This handout concerns a DUF4102 domain-containing protein from Sphingomonas and an antibody Fv built to bind it. Structures and outcomes alike are computed: interfaces are generated by a model, and binding effects are predicted from them, not measured.

Target: MALTALAIRNAKPRAKPHKLADAHSLYLLITPSGAKYWRLGYRFLDKQKTLALGVWPDVGLAEARDKRDAARKLIADSVDPLIETRRRKLCAQIDATIFQGCRRGMVS

Starting design (heavy chain HC, light chain LC): VH: EVQLVESGGGLVQPGRSLRLSCAASGFTVSRYGMHWARQVPGKGLEWVSGISKSGSYTEYADSVKGRFAMSRDNAKNSLYLEMNSLRTEDTALYYCAKSDDPNFIDYYPGMDVWGQGTTVTVSS VL: DIQMTQSPSSLSASVGDRVTITCRASQSIEYFLSWYQQKPGKAPKLLINSADFLESGVPPWFSGSGSGTDFTLTISSLQPEDFATYYCQQDYDFRPTFGQGTKVEIK

Predicted starting complex, target first:
């Protein structure tokens, strides 16, 4: 069942963390304190993994879905989105004109 | 260039209140998750509180929940920790820290920039 | 809260030694673990994010490994500047908790 903005806004915390599922393994983790975190479950090389996509409402439903879809394209291309995220973080910390792998190997 | 500077520490009696400040330079605090952590001299690190980059919610360690309030002032590029009903076990060096929160498809909450800390002593 | 247990609490090693520090979580934290270095009188410095990702400017003789509940920080060739206390920290559920710390002394 796909989430709506209203369902997210109205979701109440429970004594233990719980999840509200969207589609394609995107879910919202709701903590007992009421914080709402976007997570994407995925499998890569027979391992179950989780990608953190941000915090509601800093990342809204539409943006969370866009991030999910971007990660799913990487998975379809046999690229682990966690590794790709680390490469992009590294390149943002380094002058890309000096490190050619950042410009060619990460994005296109 | 990126710095955090804590202030407002001091000696205070149990049951009293104190307000800590953290001034940021070289980045905009509203673009990152921000945290307070503390350390008793000669002891380990303890997370105290955090605020999301939008400021829409805060989290607190159980030991301080209901007594401490974290806030942000975007106009001053600063964070605050209001500490009420202080106890002797709150005595520590208090750090302000910036979350590592890259703008991509992932979120890394590691604390990549720390201030020098400000000392709070709670003693009768 | 998720408890983080570091081992050992302290160790002594010579320059050039391989040093291994472990961190165990009370429940799976997947890869949501950071390692920090703290020298006396200084603020902590982030070394490793997401279990095994070295932060910019961290010397290449540091490495991290592990996932789930068991994590390791390795210093492959200890340097004089590496004496410090090391902390692990989880943020699986956005309520960070730190390990007790491991003091590394150089002989």
């Amino acid at each position: 069942m796909a989430l709506t903005a209203l369902a997210i806004r109205n979701a109440k915390p429970r004594a233990k963390p719980h999840k509200l599922a969207d589609a394609h393994s995107l879910y919202l983790l709701i903590t007992p304190s009421g914080a709402k975190y976007w997570r994407l479950g995925y499998r890569f090389l027979d391992k179950q993994k989780t990608l953190a996509l941000g915090v509601w409402p800093d990342v809204g439903l539409a943006e969370a879905r866009d991030k999910r879809d971007a990660a799913r394209k990487l998975i379809a291309d046999s690229v682990d989105p966690l590794i790709e995220t680390r490469r992009r973080k590294l390149c943002a910390q380094i002058d890309a004109t000096i490190f050619q792998g950042c410009r060619r190997g990460m994005v296109s | 260039e990126v710095q955090l500077v804590e202030s407002g520490g001091g000696l205070v009696q149990p049951g009293r209140s104190l307000r800590l400040s953290c001034a940021a330079s070289g980045f905009t605090v509203s673009r990152y998750g921000m945290h307070w952590a503390r350390q008793v001299p000669g002891k380990g690190l303890e997370w105290v509180s955090g605020i999301s980059k939008s400021g829409s919610y805060t989290e607190y360690a159980d030991s301080v929940k209901g007594r401490f309030a974290m806030s942000r002032d975007n106009a001053k590029n600063s964070l605050y920790l209001e500490m009420n009903s202080l106890r002797t076990e709150d005595t520590a060096l208090y750090y302000c820290a910036k979350s590592d929160d890259p703008n991509f498809i992932d979120y890394y909450p590691g604390m990549d920039v720390w201030g020098q800390g400000t000392t709070v002593t709670v003693s009768s | 809260d998720i408890q983080m247990t570091q081992s050992p609490s302290s160790l002594s090693a010579s320059v050039g030694d391989r040093v291994t520090i472990t961190c165990r979580a009370s429940q799976s934290i997947e890869y949501f673990l950071s390692w920090y270095q703290q020298k006396p009188g200084k603020a902590p410095k982030l070394l490793i994010n997401s279990a095994d990702f070295l932060e910019s400017g961290v010397p290449p003789w540091f490495s991290g490994s592990g996932s789930g509940t068991d994590f390791t920080l390795t210093i492959s060739s200890l340097q004089p500047e590496d004496f410090a206390t090391y902390y692990c920290q989880q943020d699986y559920d956005f309520r960070p908790t730190f390990g007790q710390g491991t003091k590394v002394e150089i002989k």

Residues are numbered sequentially along each chain, not by an antibody scheme.

The starting design sits on a face of the target made of strands, helices and the loops between them. In the heavy chain, CDR-H2 reaches the Trp56-Pro57-Asp58 loop, while CDR-H3 spans the strand around target Ala52 and the helical residues Lys67, Thr85 and Lys89. In the light chain, CDR-L1 meets target Thr50, CDR-L2 places acids near Arg86 and Lys89, and CDR-L3 lies along Tyr37 and Arg39. The target surface here mixes many positive charges with small and greasy patches. The starting design is the first baseline, and each design below is compared with the baseline of its moment.

## Design 1: HC Y57P / LC F53Y

What happens when a CDR-H2 tyrosine becomes proline and a CDR-L2 phenylalanine becomes tyrosine?

Prediction: Y57P / F53Y is predicted to bind more weakly, so the baseline stays. In the baseline, HC Tyr57 packs against target Ala35 and Val55, and LC Phe53 against Arg86 and Lys89. The model settles on no reliable placement for either replacement. Proline's smaller, non-aromatic side chain probably fills less of the space at Ala35 and Val55, though the two mutations cannot be separated.

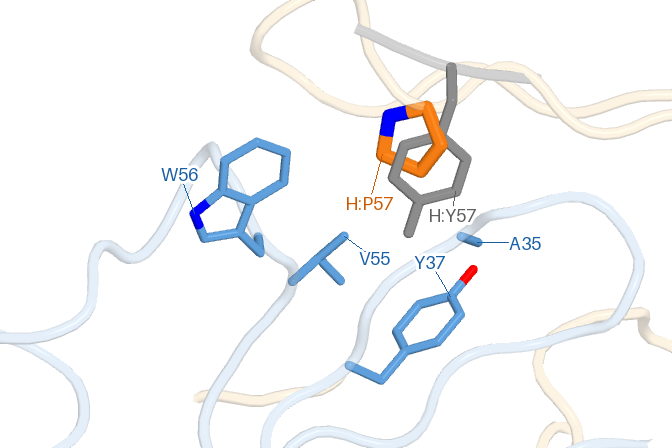
HC Y57P near target Ala35, Tyr37, Val55 and Trp56, with the old side chain in gray, the new one in orange and the target's residues in blue. Each close-up shows one of several predicted models, with close polar atoms joined by dashes; a bond that most other predictions lack is treated as absent in the text.

## Design 2: LC E30N / LC E55D

Can CDR-L1 give up an acid while CDR-L2 keeps a shorter one?

Prediction: with E30N / E55D, predicted affinity is lower, and the baseline is unchanged. LC Glu30 hydrogen-bonds to and packs on target Thr50, while LC Glu55 forms a salt bridge with Lys89. Neither new side chain is placed with confidence. Aspartate keeps the charge but is shorter, which may make Lys89 harder to reach; the share owed to E30N is unknown.

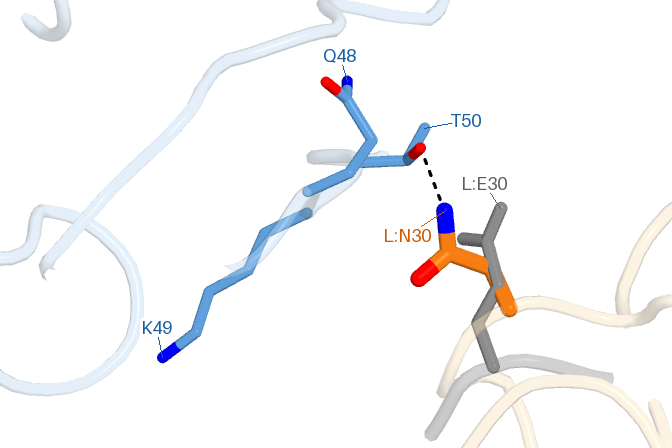
LC E30N near target Gln48, Lys49 and Thr50.

## Design 3: HC D100H / LC F94L

Does histidine serve in place of a CDR-H3 aspartate, with leucine replacing a CDR-L3 phenylalanine?

Prediction: D100H / F94L is predicted to impair binding, and the baseline holds. HC Asp100 makes a salt bridge with target Lys89, and LC Phe94 packs on Tyr37. The variant's own contacts remain uncertain. Histidine carries no negative charge to pair with Lys89, a likely cost, but leucine's loss of the aromatic ring could matter too.

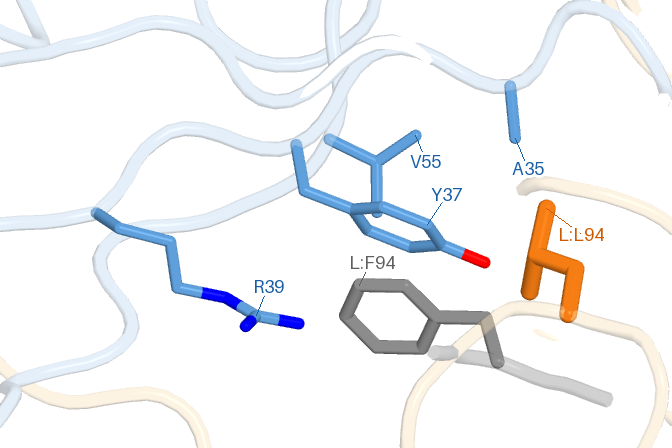
LC F94L near target Ala35, Tyr37, Arg39 and Val55.

## Design 4: HC S54P / LC F94R

What if proline enters CDR-H2 and arginine enters CDR-L3?

Prediction: the modelled interface deteriorates sharply with S54P / F94R, which is not carried forward. HC Ser54 bonds to target Asp58 through both its backbone and its side chain, and LC Phe94 packs on Tyr37. How the replacements sit is unclear. Proline lacks the hydroxyl and the backbone NH that serine has, so weaker contact with Asp58 is a reasonable inference. Arginine also brings positive charge near Arg39, and the pair does not reveal which change hurts more.

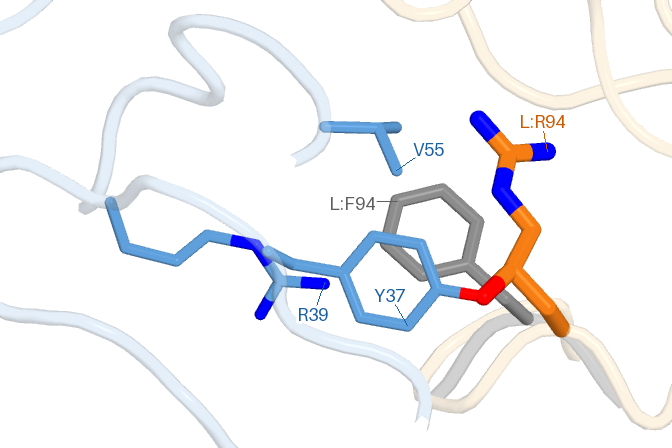
LC F94R near target Tyr37, Arg39 and Val55.

## Design 5: HC Y107R / LC F53L

Can a CDR-H3 tyrosine be exchanged for arginine while CDR-L2 trades phenylalanine for leucine?

Prediction: Y107R / F53L is predicted to destabilize the complex by a large margin; the baseline remains. HC Tyr107 pairs backbone to backbone with target Ala52 and packs its side chain there, while LC Phe53 lies on Arg86 and Lys89. The model gives no dependable position for the new residues. A charged, flexible arginine is probably a poor substitute for an aromatic ring against small Ala52, but F53L may contribute.

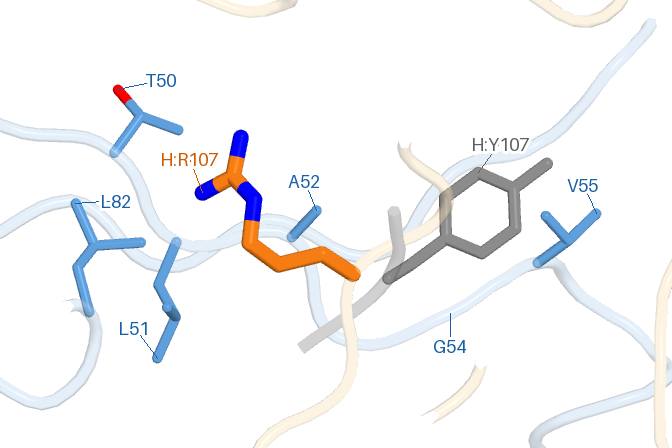
HC Y107R near target Thr50, Leu51, Ala52, Gly54, Val55 and Leu82.

## Design 6: LC Y31L / LC D93E

Is a greasy leucine acceptable in CDR-L1 when CDR-L3 also swaps one acid for a longer one?

Prediction: Y31L / D93E is predicted to bind more weakly than the baseline, which stays in place. The side chain of LC Tyr31 hydrogen-bonds to the backbone of target Thr50 and packs on Thr50 and Leu82. LC Asp93 makes only marginal contact with Thr31 and Tyr37. The new contacts cannot be read with confidence, but leucine cannot make the hydrogen bond to Thr50, which plausibly accounts for some of the loss.

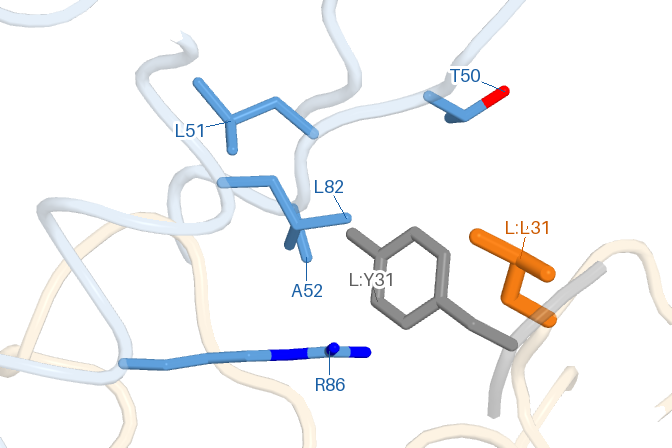
LC Y31L near target Thr50, Leu51, Ala52, Leu82 and Arg86.

## Design 7: HC K53H / LC Y92E

How does the complex respond to histidine in CDR-H2 and glutamate in CDR-L3?

Prediction: predicted affinity is much lower for K53H / Y92E, and the baseline is kept. HC Lys53 packs on target Asp58 and bonds to it through its backbone; LC Tyr92 makes a backbone hydrogen bond to Arg39. Neither replacement has a trustworthy pose. Glutamate's charge might have been expected to suit Arg39, so the contacts do not clearly explain the size of the drop.

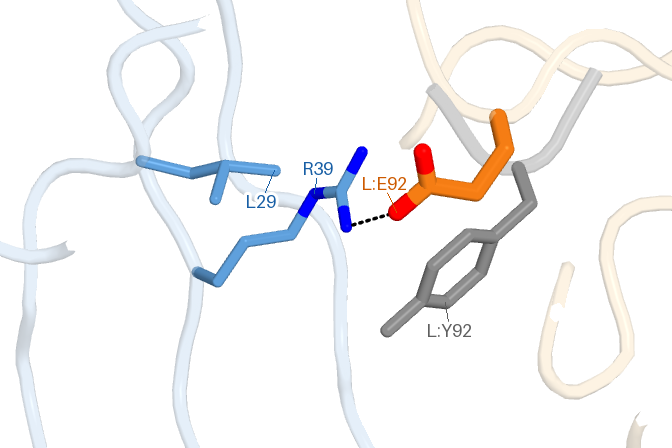
LC Y92E near target Leu29 and Arg39.

## Design 8: HC S56T / HC Y57M

Do two neighboring changes in CDR-H2, one adding a methyl group and one removing a ring, help?

Prediction: S56T / Y57M is predicted to impair binding, leaving the baseline as it was. HC Ser56 packs on target Pro57, and HC Tyr57 on Ala35 and Val55. The model is unsure where the new side chains go. Methionine is greasy but lacks tyrosine's ring and hydroxyl, which may weaken this patch; S56T could equally be involved.

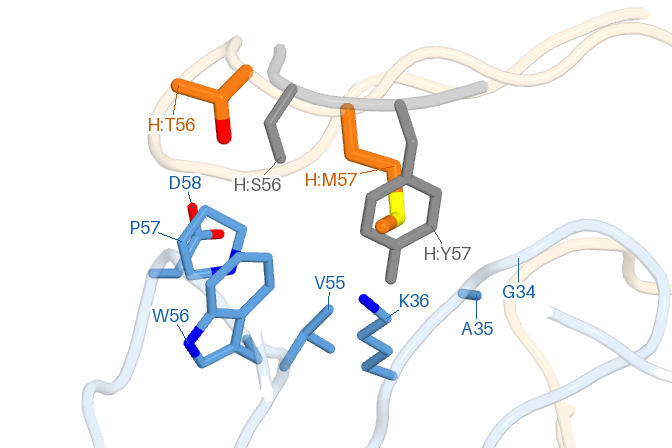
HC Y57M and S56T near target Gly34, Ala35, Lys36, Val55, Trp56, Pro57 and Asp58.

## Design 9: HC Y107K / LC D52L

What does lysine do at the CDR-H3 tyrosine, together with leucine for a CDR-L2 aspartate?

Prediction: the complex is predicted to be strongly destabilized by Y107K / D52L, so neither mutation is retained. HC Tyr107 packs on target Ala52 and pairs with its backbone, and LC Asp52 forms a salt bridge with Arg86. The variant's contacts are not resolved. Leucine has no charge to offer Arg86, which is one likely cost, while lysine also removes the ring from Ala52.

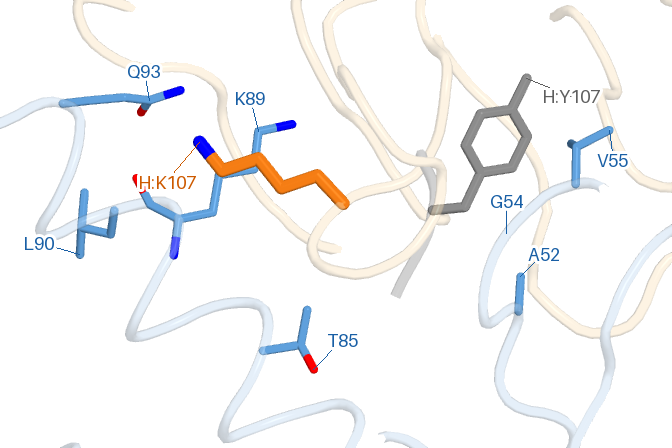
HC Y107K, laid onto the earlier design's pose, near target Ala52, Gly54, Val55, Thr85, Lys89, Leu90 and Gln93.

## Design 10: HC E59Y / LC D52E

Can CDR-H2 take a tyrosine in place of glutamate if CDR-L2 keeps its negative charge on a longer side chain?

Prediction: E59Y / D52E is predicted to bind far more weakly, and the baseline stands. HC Glu59 hydrogen-bonds to target Ser33, and LC Asp52 makes a salt bridge with Arg86. No firm placement emerges for either new residue. Bulky tyrosine may fit poorly near Ser33, but since D52E preserves charge and changes length, its part is hard to judge.

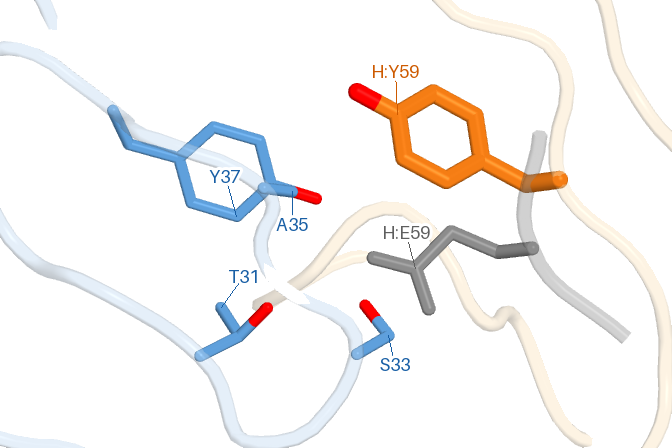
HC E59Y near target Thr31, Ser33, Ala35 and Tyr37.

## Design 11: HC F104Y / LC Y31N

What follows from adding a hydroxyl in CDR-H3 and putting a small polar residue in CDR-L1?

Prediction: F104Y / Y31N is predicted to improve binding, and it becomes the new baseline. The pose shifts. HC Phe104 bonds through its backbone to target Lys67 and packs on Thr85 and Arg88, whereas Tyr104 only grazes Arg88 and Ala92. LC Asn31 keeps the side-chain hydrogen bond to the Thr50 backbone but gives up Leu82. Elsewhere, LC Glu30 gains a salt bridge with Lys19 and a hydrogen bond to Tyr27, while HC Asp106 loses its bond to the Ala52 backbone. The new charge pairing at Lys19 may help offset the losses; neither mutation can be credited alone.

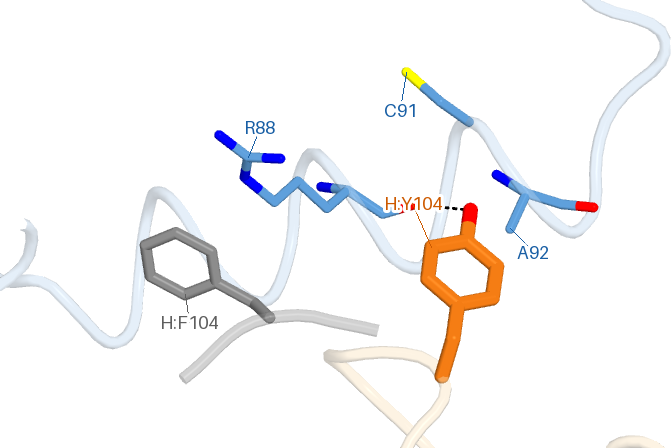
HC F104Y near target Arg88, Cys91 and Ala92, with the old binder laid onto the new pose.

## Design 12: LC D93I / LC F94M

On the new baseline, can two adjacent CDR-L3 residues both become flexible and greasy?

Prediction: the modelled interface deteriorates badly with D93I / F94M, and the baseline is not replaced. LC Asp93 has only slight contact with target Thr31 and Tyr37, and LC Phe94 packs on Tyr37. The replacements lack a confident pose. Isoleucine removes a charged, polar group beside Thr31, a possible cost, though such thin contacts do not explain so large a drop.

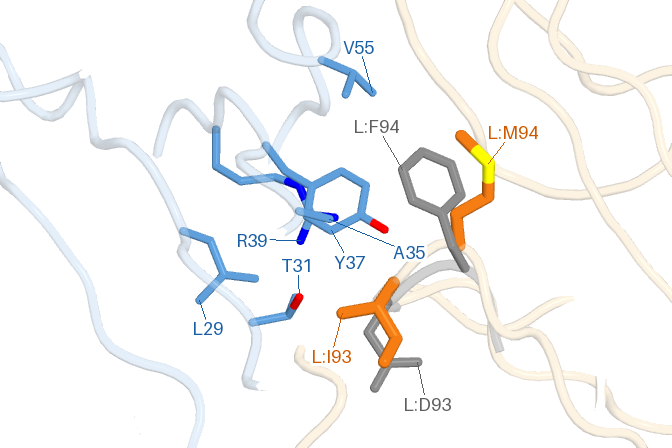
LC D93I and F94M near target Leu29, Thr31, Ala35, Tyr37, Arg39 and Val55.

## Design 13: LC F32Y / LC F94M

Does a single added hydroxyl in CDR-L1 matter when methionine again sits in CDR-L3?

Prediction: predicted affinity is far lower for F32Y / F94M, and the baseline carries on. LC Phe32 packs on target Arg39, Thr50 and Ala52, while LC Phe94 packs on Tyr37. Where the new side chains rest is uncertain. The extra hydroxyl may crowd or burden a packed spot, but the contacts do not settle which mutation is responsible.

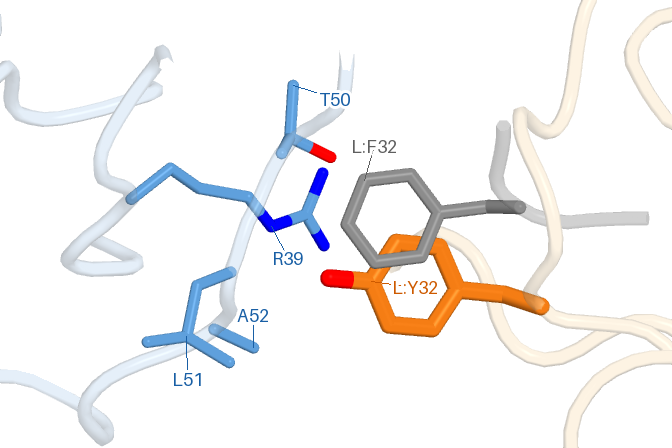
LC F32Y near target Arg39, Thr50, Leu51 and Ala52.

## Design 14: HC P102G / HC D106V

What if CDR-H3 swaps proline for glycine and an aspartate for valine?

Prediction: P102G / D106V is predicted to stabilize the complex by a large margin and becomes the baseline. HC Pro102 packs on target Thr85; Gly102 instead makes a backbone hydrogen bond to Lys67. HC Asp106 has no steady target contact, whereas Val106 packs on Pro81, Leu82 and Thr85 and bonds to Thr85 through its backbone. HC Ile105 also gains packing on Ala70 and Ala71, though HC Glu59 loses Ser33 and LC Glu30 loses Thr50. Greasy valine likely suits Pro81 and Leu82 better than a charged aspartate, but the two mutations arrive together.

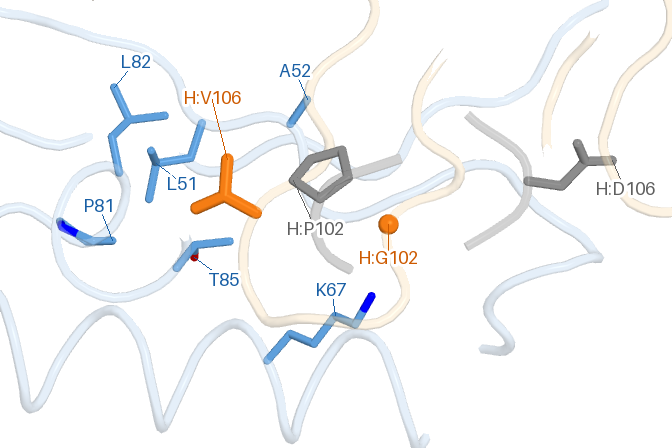
HC D106V and P102G near target Leu51, Ala52, Lys67, Pro81, Leu82 and Thr85, with the old binder laid onto the new pose.

## Design 15: HC Y57L / LC F94M

Can leucine stand in for the CDR-H2 tyrosine, with methionine in CDR-L3?

Prediction: Y57L / F94M leaves predicted binding about the same, so the baseline is retained. HC Tyr57 packs on target Ala35, Val55 and Trp56, and its side chain bonds to the backbone of Lys36 and Trp56; Leu57 keeps only Ala35. LC Met94 preserves the backbone bond to Tyr37 and adds packing there. LC Asp93 loses its bonds to Thr31 and Ser33, while HC Glu59 regains Ser33 and LC Glu30 regains Thr50. These gains may balance the losses.

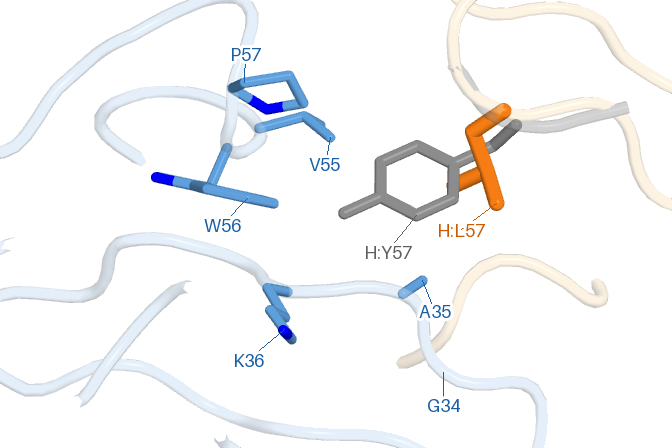
HC Y57L near target Gly34, Ala35, Lys36, Val55, Trp56 and Pro57.

## The best design

The best design is the one from Design 14, carrying HC P102G / F104Y / D106V and LC Y31N. It is predicted to bind far more tightly than the starting design.

Final design: VH: EVQLVESGGGLVQPGRSLRLSCAASGFTVSRYGMHWARQVPGKGLEWVSGISKSGSYTEYADSVKGRFAMSRDNAKNSLYLEMNSLRTEDTALYYCAKSDDGNYIVYYPGMDVWGQGTTVTVSS VL: DIQMTQSPSSLSASVGDRVTITCRASQSIENFLSWYQQKPGKAPKLLINSADFLESGVPPWFSGSGSGTDFTLTISSLQPEDFATYYCQQDYDFRPTFGQGTKVEIK

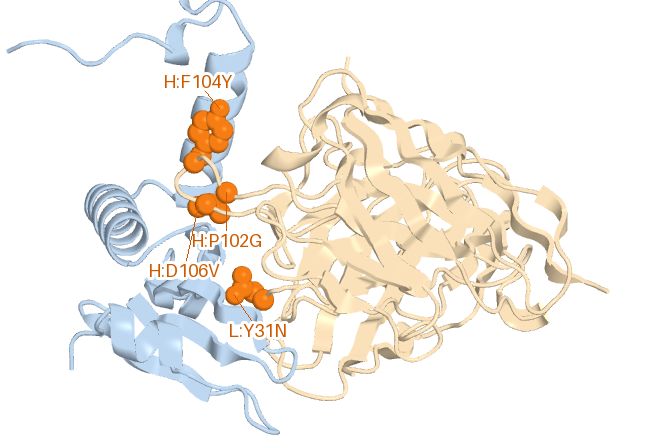
The whole final complex, with the target in pale blue, the binder in pale orange and the side chains that differ from the start as orange spheres.

## What this target wants from a binder

The predictions favor a CDR-H3 that carries much of the interface. At HC 106, a greasy side chain facing target Pro81 and Leu82 appears useful, with glycine at HC 102 as its untested-alone partner. At HC 107, they favor tyrosine on Ala52: designs with arginine or lysine there both fare far worse, although each includes a light-chain mutation.

The target's lysines and arginines favor acids on the binder. HC Asp100 pairs with Lys89, LC Glu30 with Lys19, and LC Asp52 with Lys49 in the final pose. Designs that alter these acids all lose ground, even when LC Asp52 becomes glutamate, so length may matter as well as charge; every such case is a double mutation.

At LC 31, a side chain able to hydrogen-bond to the Thr50 backbone looks preferable to leucine. At LC 32, phenylalanine on Arg39, Thr50 and Ala52 is the safer choice. In CDR-H2, serine at HC 54 suits Asp58, and proline there is best avoided. HC Tyr57 makes many contacts, yet leucine with LC F94M comes out about even, so tyrosine is not strictly required. LC 94 is similarly unsettled: methionine accompanies two large losses and one even result, while arginine appears only in a much weaker design.